Side-chain swaps in a nanobody against a DUF4440 protein

Our target was a DUF4440 domain-containing protein from Microbacteriaceae, with this sequence: MAVLAAGHLRLRRRRAPHGRAAAAAQEDPPVTGEEDAAVVANREDDRWVALLAGDVDRLDDLLHDRLGYGHSSGARDSKADLLAKVDDGSLRYLRVDREVLDTVVVGDTALLVATMSADIELAGRPVALESVTLSVWVREADGWRLLAFQPTPRPPGA

Our starting binder was this nanobody, numbered sequentially rather than by an antibody scheme: EVQLVESGGGLVQAGESLRLSCAASGSIASFHLAGWYRQPPGKQREGVAAINKRGRTYYAESVKGRFAISKANAKNTVYLQMNSLRPEDTAVYYCKVNIGFFAYWGQGTQVTVSS

The two are predicted to dock like this:
């Protein structure tokens, strides 16, 4: 029995041999919702690694052509805008700490909610961010791609 | 205070080309980003192309290889060359520039591509 695994298991509730209809329905296709959630979580991590590294080529592979990328200011960038800003350093992520709060998979769509604490440079100016973020991933023929990202700023100490 | 005026739109047949221009009232050399968006009939506005301060260009997949964004700092103008136009390129096209945290938009120019 892993109380430690239960703490870690905030992300793993496998112990419930639910036999629930939801679990059974997820086994009809070869890929379950739990497997999709794990794939999306890995791609979200990879996206943040790519942002931290300024890796435009990797971001291009992870981002949907129709991406809407929200900023805490309320501004939204297209995929082309975001890649252009990362490329010349006018947007840089210097530090990102995240905790996933929730993941929801419905068909070919995945919603990932997380806390985010970040230090960034925006147009050469340092900015500190504290947010709850929503990431929306969609499954395309060649894999999951980020379709939308939207932060909501948190009050200090939240 | 920064004003953007698009021009060059119009009605063309599929396969033809158009060149859009976006004249700025301020120096575009100070822009962190310049780009083009489009809004097809009954749809949301979508990003088409962007050019950064280093002159690197980025495109939506749907226009890659057909459209080319450029800028002429001396003329305070951003361009979008649109080749091999298709009916699905029909939209109002908007110029957008970023200066620091602020985005500035033009009024839009209509492009209509008939089959």
């Amino acid at each position: 029995m892993a109380v430690l695994a239960a703490g870690h298991l905030r992300l793993r509730r496998r112990r419930a041999p639910h036999g629930r209809a939801a679990a059974a329905a997820q086994e009809d296709p070869p890929v379950t919702g739990e497997e999709d959630a794990a794939v999306v979580a890995n791609r979200e991590d990879d996206r943040w690694v790519a942002l931290l590294a300024g890796d435009v080529d990797r971001l291009d592979d992870l981002l949907h052509d129709r991406l809407g990328y929200g900023h805490s200011s309320g501004a939204r960038d297209s995929k082309a805008d975001l890649l252009a800003k990362v490329d010349d350093g006018s947007l840089r992520y210097l530090r990102v700490d995240r905790e996933v709060l929730d993941t929801v998979v419905v068909g070919d769509t995945a919603l990932l909610v997380a806390t985010m604490s970040a230090d960034i440079e925006l147009a050469g100016r340092p900015v500190a961010l504290e947010s709850v973020t929503l990431s929306v991933w969609v499954r395309e023929a060649d894999g999951w791609r980020l379709l939308a990202f939207q932060p909501t700023p948190r009050p200090p100490g939240a | 205070e920064v004003q953007l005026v698009e021009s060059g739109g119009g009605l063309v047949q599929a396969g033809e080309s158009l060149r859009l221009s976006c004249a700025a009232s301020g120096s575009i050399a100070s822009f962190h980003l310049a780009g083009w968006y489009r809004q097809p009939p009954g749809k949301q506005r979508e990003g088409v192309a962007a050019i950064n301060k280093r002159g690197r260009t980025y495109y939506a997949e749907s226009v890659k290889g057909r459209f080319a964004i450029s800028k002429a700092n001396a003329k305070n103008t951003v361009y979008l060359q649109m080749n091999s136009l298709r009916p699905e390129d029909t939209a109002v096209y908007y110029c957008k520039v970023n200066i620091g945290f602020f985005a500035y938009w033009g009024q839009g120019t209509q492009v209509t591509v008939s089959s």

Every structure and every effect on binding was computed, and none was measured.

The first mutant had tyrosine in place of Leu33, leucine in place of Lys53 and phenylalanine in place of Tyr59. In the starting binder, our baseline, Leu33 in CDR1 lay against the target's Asp81 and Lys85. In CDR2, the backbone of Lys53 hydrogen-bonded to target Asp88, and Tyr59 grazed target Ala80. When introduced into this binder, the swaps impaired predicted binding. No reliable pose emerged, so we could not tell which was responsible.

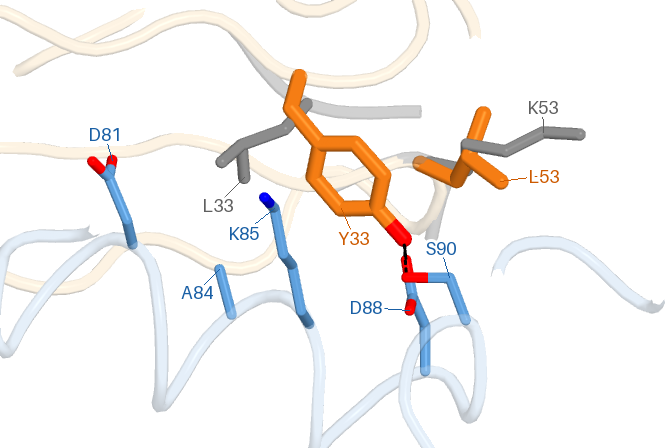
Tyrosine in place of Leu33 and leucine in place of Lys53 near target Asp81, Lys85 and Asp88, with old side chains gray, new ones orange and target residues blue. Here and below, any dashes link polar atoms that lie close in one sampled model; the discussion ignores those that don't recur across predictions.

Next came asparagine in place of His32, tryptophan in place of Tyr58 and methionine in place of Asn98. His32 in CDR1 rested on target Ala123, and Asn98 in CDR3 brushed target Lys85. Tyr58 in CDR2 covered the target's Val56, Ala80, Leu83, Ala84 and Asp87, hydrogen-bonding to that aspartate. So altered, the binder was predicted to bind far less readily. It could not be placed with confidence, and the well-connected tyrosine was the natural suspect.

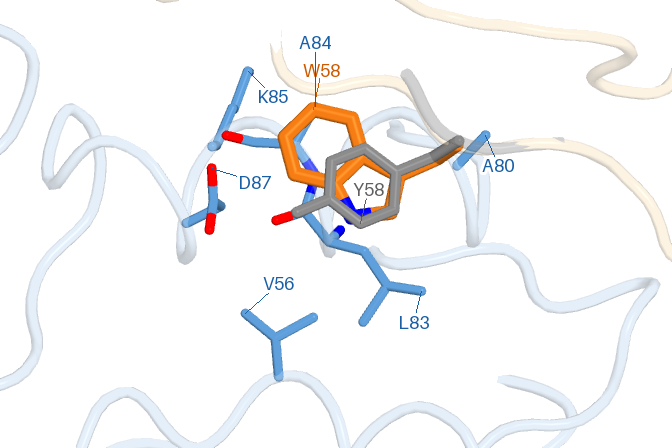
Tryptophan in place of Tyr58, laid onto the earlier pose beside target Val56, Ala80, Leu83 and Asp87.

Tryptophan in place of Tyr58 then appeared alone, removing the same ring and its bond to target Asp87. Carrying this swap, the binder was expected to attach much less firmly. Again there was no dependable pose. Tryptophan is bulkier and lacks the hydroxyl, so with the neighboring binder residues as they were, it probably could not reproduce the tyrosine's fit.

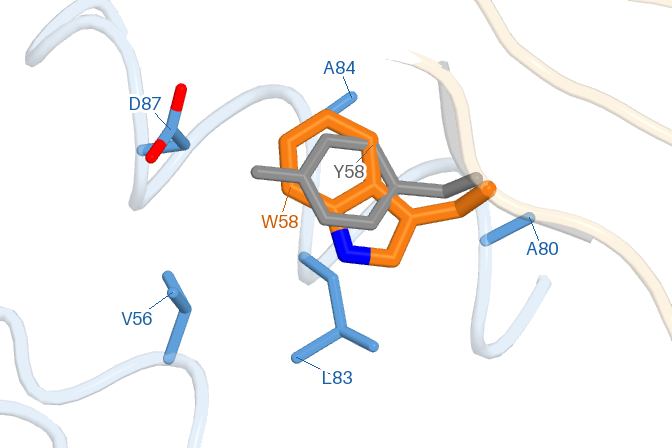
Tryptophan in place of Tyr58, with target Val56, Ala80, Leu83, Ala84 and Asp87.

Another mutant put lysine in place of Tyr58, over that same largely nonpolar patch. Introducing it sharply lowered the predicted affinity and left no convincing pose. Lysine could in principle pair with target Asp87, but a flexible, charged chain was apparently a poor substitute for a ring lying across the helix.

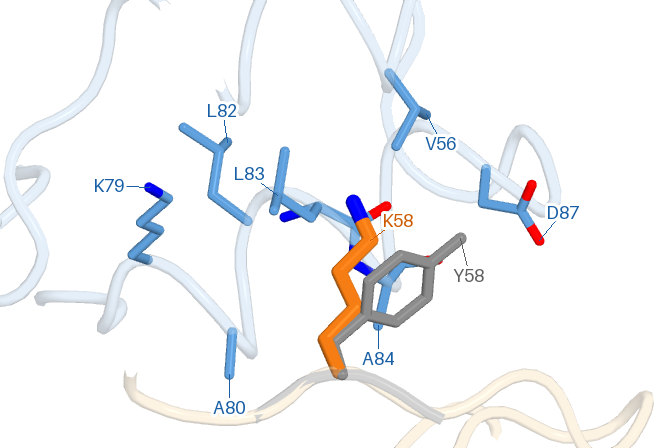
Lysine in place of Tyr58, laid onto the earlier pose near target Val56, Leu83 and Asp87.

Then we had phenylalanine in place of Asn52. This CDR2 asparagine touched the target's Ala84 and Asp88, and hydrogen-bonded to Asp87 and the Ala84 backbone. Honestly, in the predictions this mutant looked like a wash. The ring settled on target Leu83, Ala84 and Asp87, and the pose shifted. Binder Leu33 left target Lys85 and gained Ala80 and Ala84, binder Arg56 reached target Val56, and framework Tyr37 lost its hold on target Ser78. New packing seemed to offset the lost hydrogen bonds, and the baseline stayed.

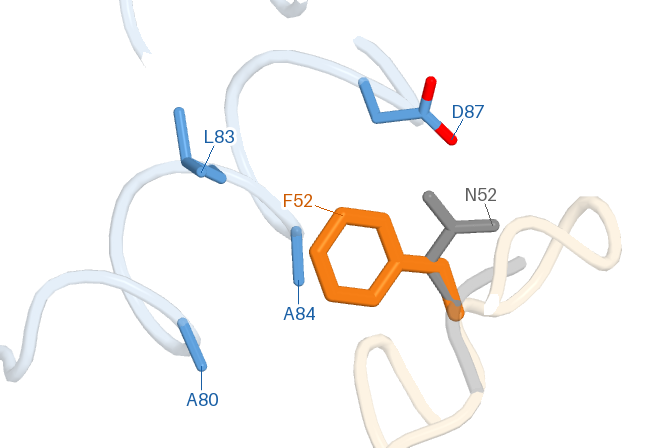
Phenylalanine in place of Asn52 near target Leu83, Ala84 and Asp87, with the old binder laid onto the new pose.

Methionine in place of Asn98 followed, at the CDR3 position that only skimmed target Lys85. When introduced by itself, this swap improved predicted binding, and the mutant became the baseline. The methionine made no lasting contact with the target, so the contacts did not explain the gain.

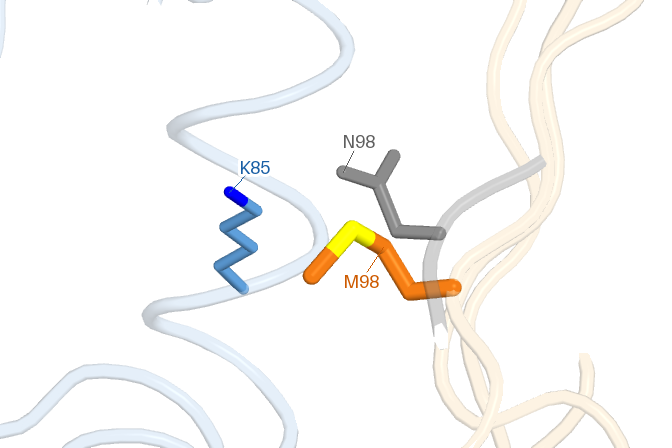
Methionine in place of Asn98, beside target Lys85.

On that background came isoleucine in place of Arg56, proline in place of Tyr58 and arginine in place of Lys96. Arg56 in CDR2 formed a salt bridge with target Asp87, Tyr58 sat on its patch, and Lys96 in CDR3 paired with target Asp77 and Asp81. With these swaps, the modelled binder bound much less readily. It found no clear pose. Losing a charge and a ring could have done that, as could proline distorting the strand, but the effects were not separable.

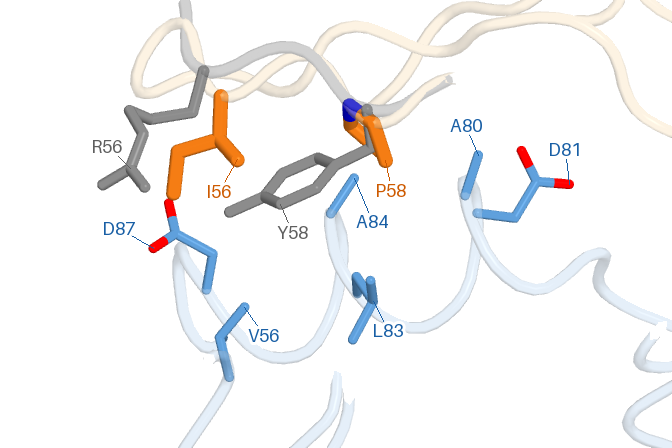
Proline in place of Tyr58 and isoleucine in place of Arg56, laid onto the earlier pose near target Val56, Leu83 and Asp87.

The next mutant combined aspartate in place of Lys53, lysine in place of Arg56 and serine in place of Gly100. The Lys53 backbone bonded to target Asp88, Arg56 paired with target Asp87, and Gly100 in CDR3 just reached target Ala123. Carrying these swaps, the binder was predicted to attach far less firmly. Without a trustworthy pose we could only guess why, though an added negative charge near those target aspartates may have been repelled.

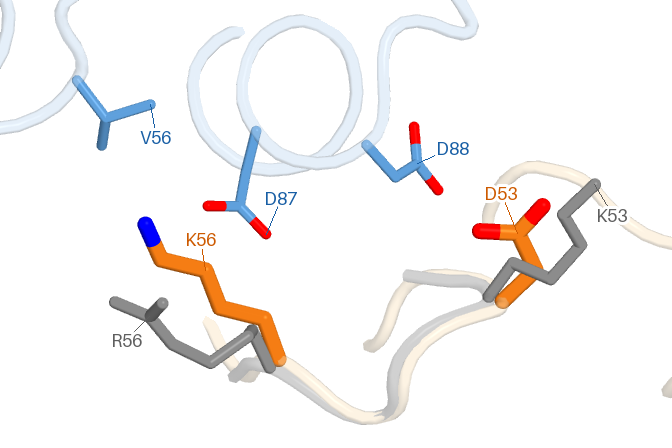
Lysine in place of Arg56 and aspartate in place of Lys53, laid onto the earlier pose near target Val56, Asp87 and Asp88.

Three familiar swaps then arrived together: asparagine in place of His32, phenylalanine in place of Asn52 and tryptophan in place of Tyr58. In the baseline, His32 lightly touched target Asp88 and Ala123, while Asn52 and Tyr58 both lay on target Ala84 and bonded to Asp87. Introducing the trio raised the predicted affinity, and all three joined Met98 in the baseline.

The pose shifted. Asn32 hydrogen-bonded to target Asp88, and Phe52 covered target Leu83, Ala84 and Asp87. Trp58 lay against target Lys79, Ala80 and Leu83 and bonded to Asp60, while binder Leu33 moved onto target Ala80 and Ala84. Only Phe52 distinguished this design from the second mutant, which had fared so badly. Phenylalanine, neutral alone, probably favored a pose in which the tryptophan had both room and a hydrogen-bond partner.

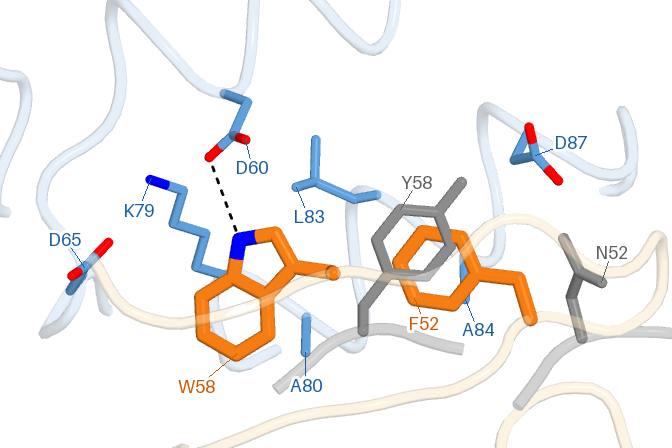
Tryptophan in place of Tyr58 and phenylalanine in place of Asn52, with target Asp60, Lys79, Ala80, Leu83, Ala84 and Asp87.

From there we had glutamine in place of Arg54, serine in place of Arg56 and tyrosine in place of Trp58, all in CDR2. Arg54 leaned on target Asp88, Arg56 touched target Val56 and bridged Asp57 and Asp87, and Trp58 held its new site by target Asp60. Frankly, this mutant looked like a long step backward in predicted binding. No pose was reliable. Removing both arginines from beside such an acidic surface was a plausible cause, though the smaller ring may have contributed.

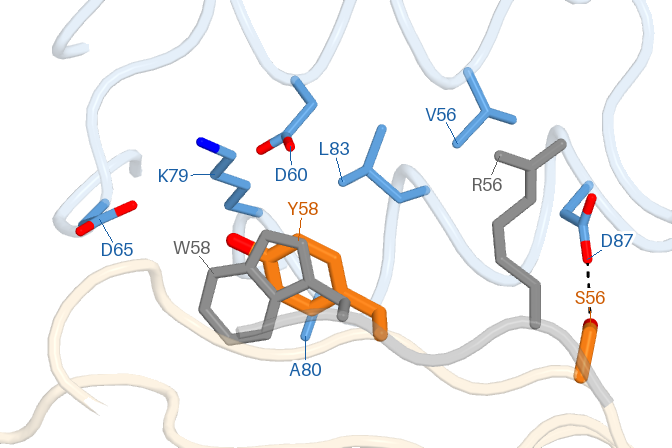
Tyrosine in place of Trp58 and serine in place of Arg56, with target Val56, Asp60, Lys79 and Asp87.

Next was valine in place of Gly100, which by now had no persistent contact with the target. Once introduced, the swap improved computed binding and was carried forward. The Val100 backbone hydrogen-bonded to target Lys85, and binder Arg54 gained a salt bridge with target Asp87. Since the valine bonded through its backbone, its nonpolar side chain may have helped indirectly, by settling a loop that glycine had left flexible.

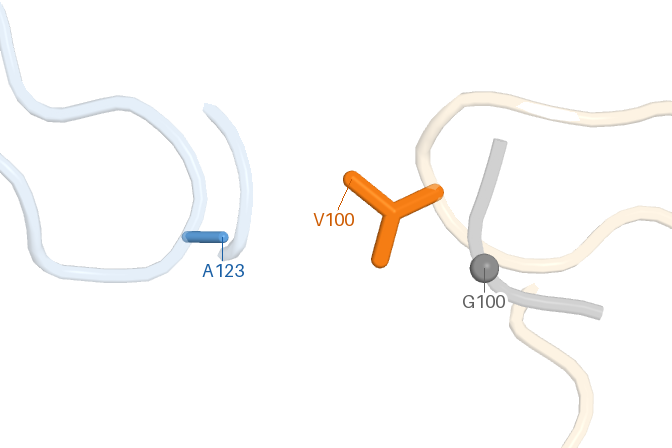
Valine in place of Gly100, near target Ala123.

Then came tyrosine in place of Arg56, tyrosine in place of Trp58 and glutamine in place of Val100. Arg56 had paired with target Asp57 and Asp87, Trp58 had bonded to target Asp60, and Val100 to target Lys85. Thus changed, the binder was expected to bind far less readily. Tyr56 took over the bond to target Asp60 but could not replace the salt bridges. Tyr58 bonded to target Asp65 and did not reach Leu83, while Gln100 held nothing steadily. Binder Arg54 also lost its salt bridge. The new hydrogen bonds apparently could not repay the lost charge pairing and packing.

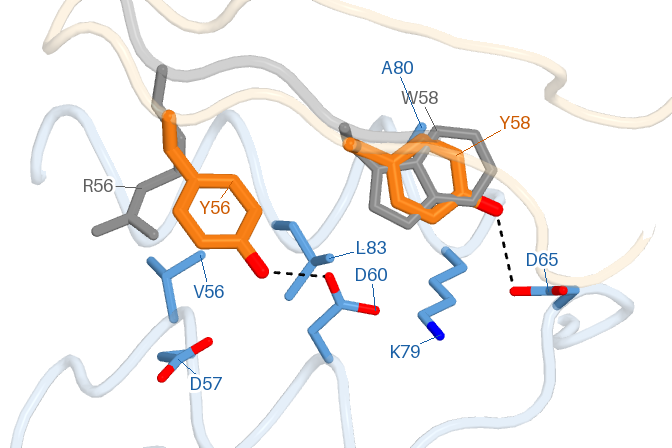
Tyrosines in place of Trp58 and Arg56, with target Val56, Asp57, Asp60, Asp65 and Lys79.

Another mutant had aspartate in place of Ala103, a CDR3 residue with no stable target contact. Carrying it, the binder was predicted to attach with about equal firmness, and the baseline stood. The aspartate came near the like-charged target Asp81, and binder Arg54 lost its salt bridge to target Asp87. Neither seemed to cost much, perhaps because water screened these charges.

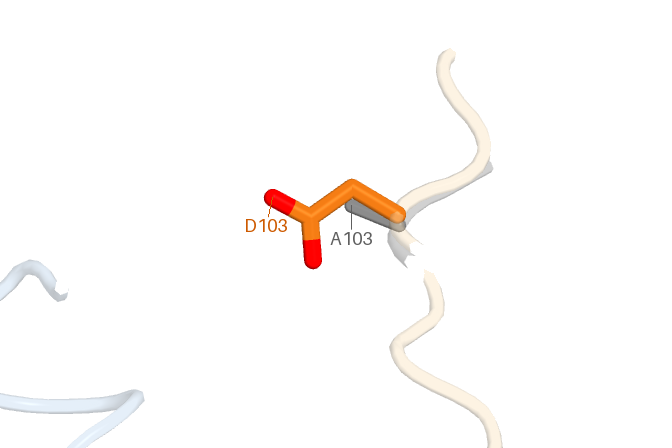
Aspartate in place of Ala103, with no target residue close enough to draw.

One position back, we had asparagine in place of Phe102, which likewise held nothing on the target. Introducing it kept the predicted affinity about where it was, and the swap was not retained. The asparagine found no partner either, which probably explained the tolerance. Binder Arg54 again lost its salt bridge, suggesting that this pairing mattered little.

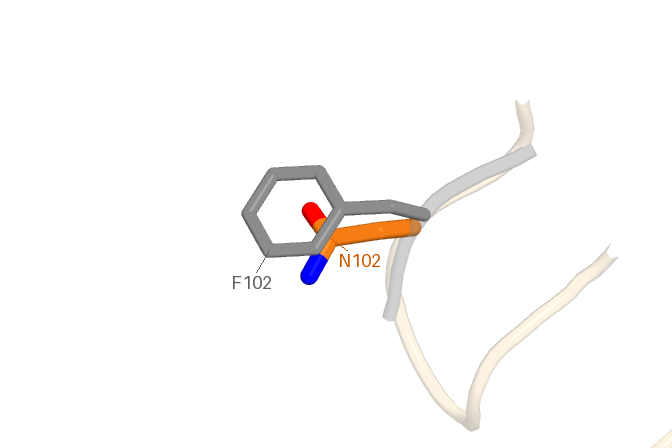
Asparagine in place of Phe102, with no target residue near enough to show.

The following mutant had methionine in place of Leu33, leucine in place of Phe52 and phenylalanine in place of Val100. Leu33 sat on target Ala80 and Ala84, Phe52 covered target Leu83, Ala84 and Asp87, and the Val100 backbone bonded to target Lys85. Honestly, the predictions made this one look like a major step backward. It gave no credible pose. Changing both side chains over target Ala84 may have spoiled a close fit, though no swap was isolated.

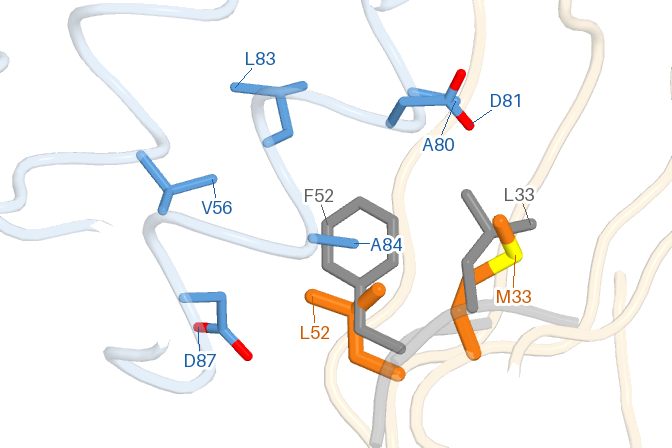
Leucine in place of Phe52 and methionine in place of Leu33, with target Ala80, Leu83, Ala84 and Asp87.

Then we had glycine in place of Ser30, glutamate in place of Ile99 and phenylalanine in place of Val100. Neither Ser30 in CDR1 nor Ile99 in CDR3 touched the target consistently, and Val100 offered its backbone bond to target Lys85. When introduced together, these swaps improved predicted binding and gave us a new baseline. Phe100 kept that bond and laid its ring on target Ser90 and Ala123. Binder Phe101 now reached target His71 and Ala75, while binder Arg54 traded its salt bridge for contact with target Asp88. Gly30 and Glu99 made no steady contacts, so broader aromatic packing was the likeliest reason, although the credit belonged to the set.

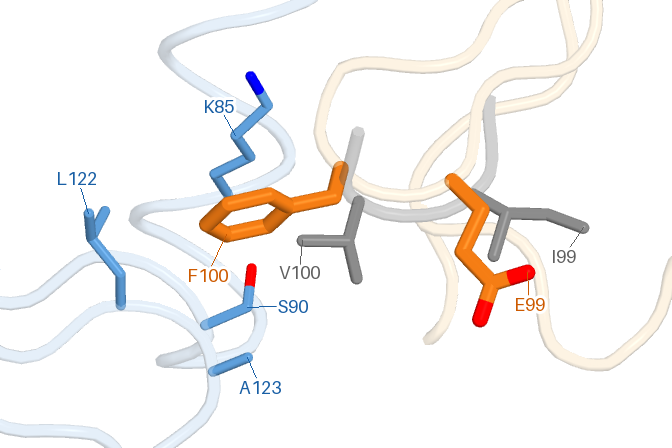
Phenylalanine in place of Val100 and glutamate in place of Ile99, with target Lys85, Ser90, Leu122 and Ala123.

Next came tryptophan in place of Phe52, the ring on target Leu83, Ala84 and Asp87. With this swap, the modelled binder bound much less readily. Trp52 kept those contacts, added target Val56 and bonded to the backbone of target Ala80, while binder Arg56 stopped lying against target Asp87. The contacts hardly explained so large a drop, though the bigger ring may have crowded its neighbors.

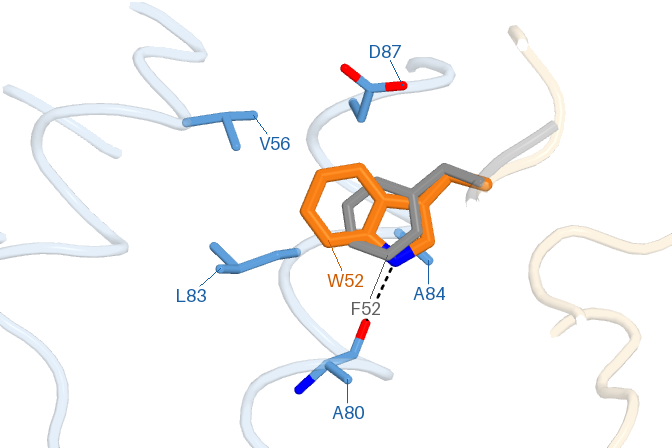
Tryptophan in place of Phe52, with target Val56, Ala80, Leu83, Ala84 and Asp87.

We also had lysine in place of Trp58, whose ring bonded to target Asp60 and rested on Lys79, Ala80 and Leu83. Carrying the lysine, the binder was expected to attach far less firmly. Lys58 formed a salt bridge with target Asp60, but the packing vanished. In the binder's framework, Tyr37 lost its hydrogen bonds to target Ser78 and Asp81, and Glu61 its backbone bond to target Asp65. As in the starting pose, a charge apparently could not stand in for a ring here.

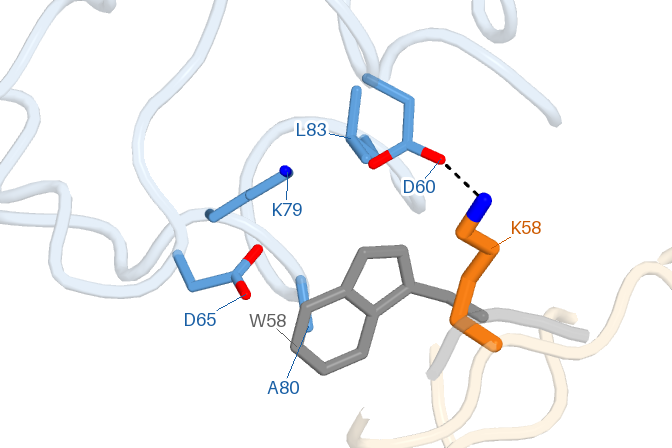
Lysine in place of Trp58, with target Asp60, Asp65, Lys79, Ala80 and Leu83.

The best design overall therefore carried Gly30, Asn32, Phe52, Trp58, Met98, Glu99 and Phe100. It was predicted to bind far better than the starting nanobody, through a confidently modelled interface.

This was its sequence: EVQLVESGGGLVQAGESLRLSCAASGSIAGFNLAGWYRQPPGKQREGVAAIFKRGRTWYAESVKGRFAISKANAKNTVYLQMNSLRPEDTAVYYCKVMEFFFAYWGQGTQVTVSS

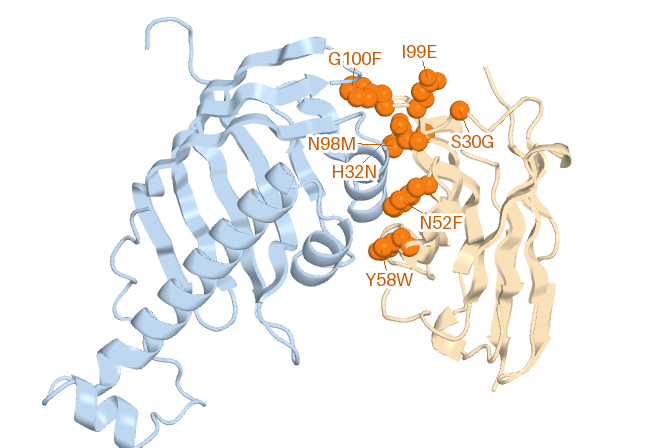
The whole final complex, with the target pale blue, the binder pale orange and the side chains that differ from the start as orange spheres.

So what did this target want? The predictions favored nonpolar side chains over its helical patch of Ala80, Leu83 and Ala84, supplied by binder Leu33, Phe52 and Trp58, with the tryptophan succeeding only alongside Phe52. Around that patch, they favored positive charges and hydrogen-bond donors facing the target's aspartates: binder Arg56 at Asp57 and Asp87, binder Lys96 and Tyr37 at Asp81, and binder Asn32 at Asp88. In CDR3, the favored design had Met98 against target Asp81 and Lys85, a backbone bond from position 100 to that lysine, and rings at 100 and 101 extending the interface toward target Ala123 and His71.

Binder positions 102 and 103 tolerated the swaps tried. The predictions argued against lysine at 58, tryptophan at 52, and combinations that removed Arg56. They also favored judging neighboring swaps together, since the side chain that suited position 58 depended on what sat at 52.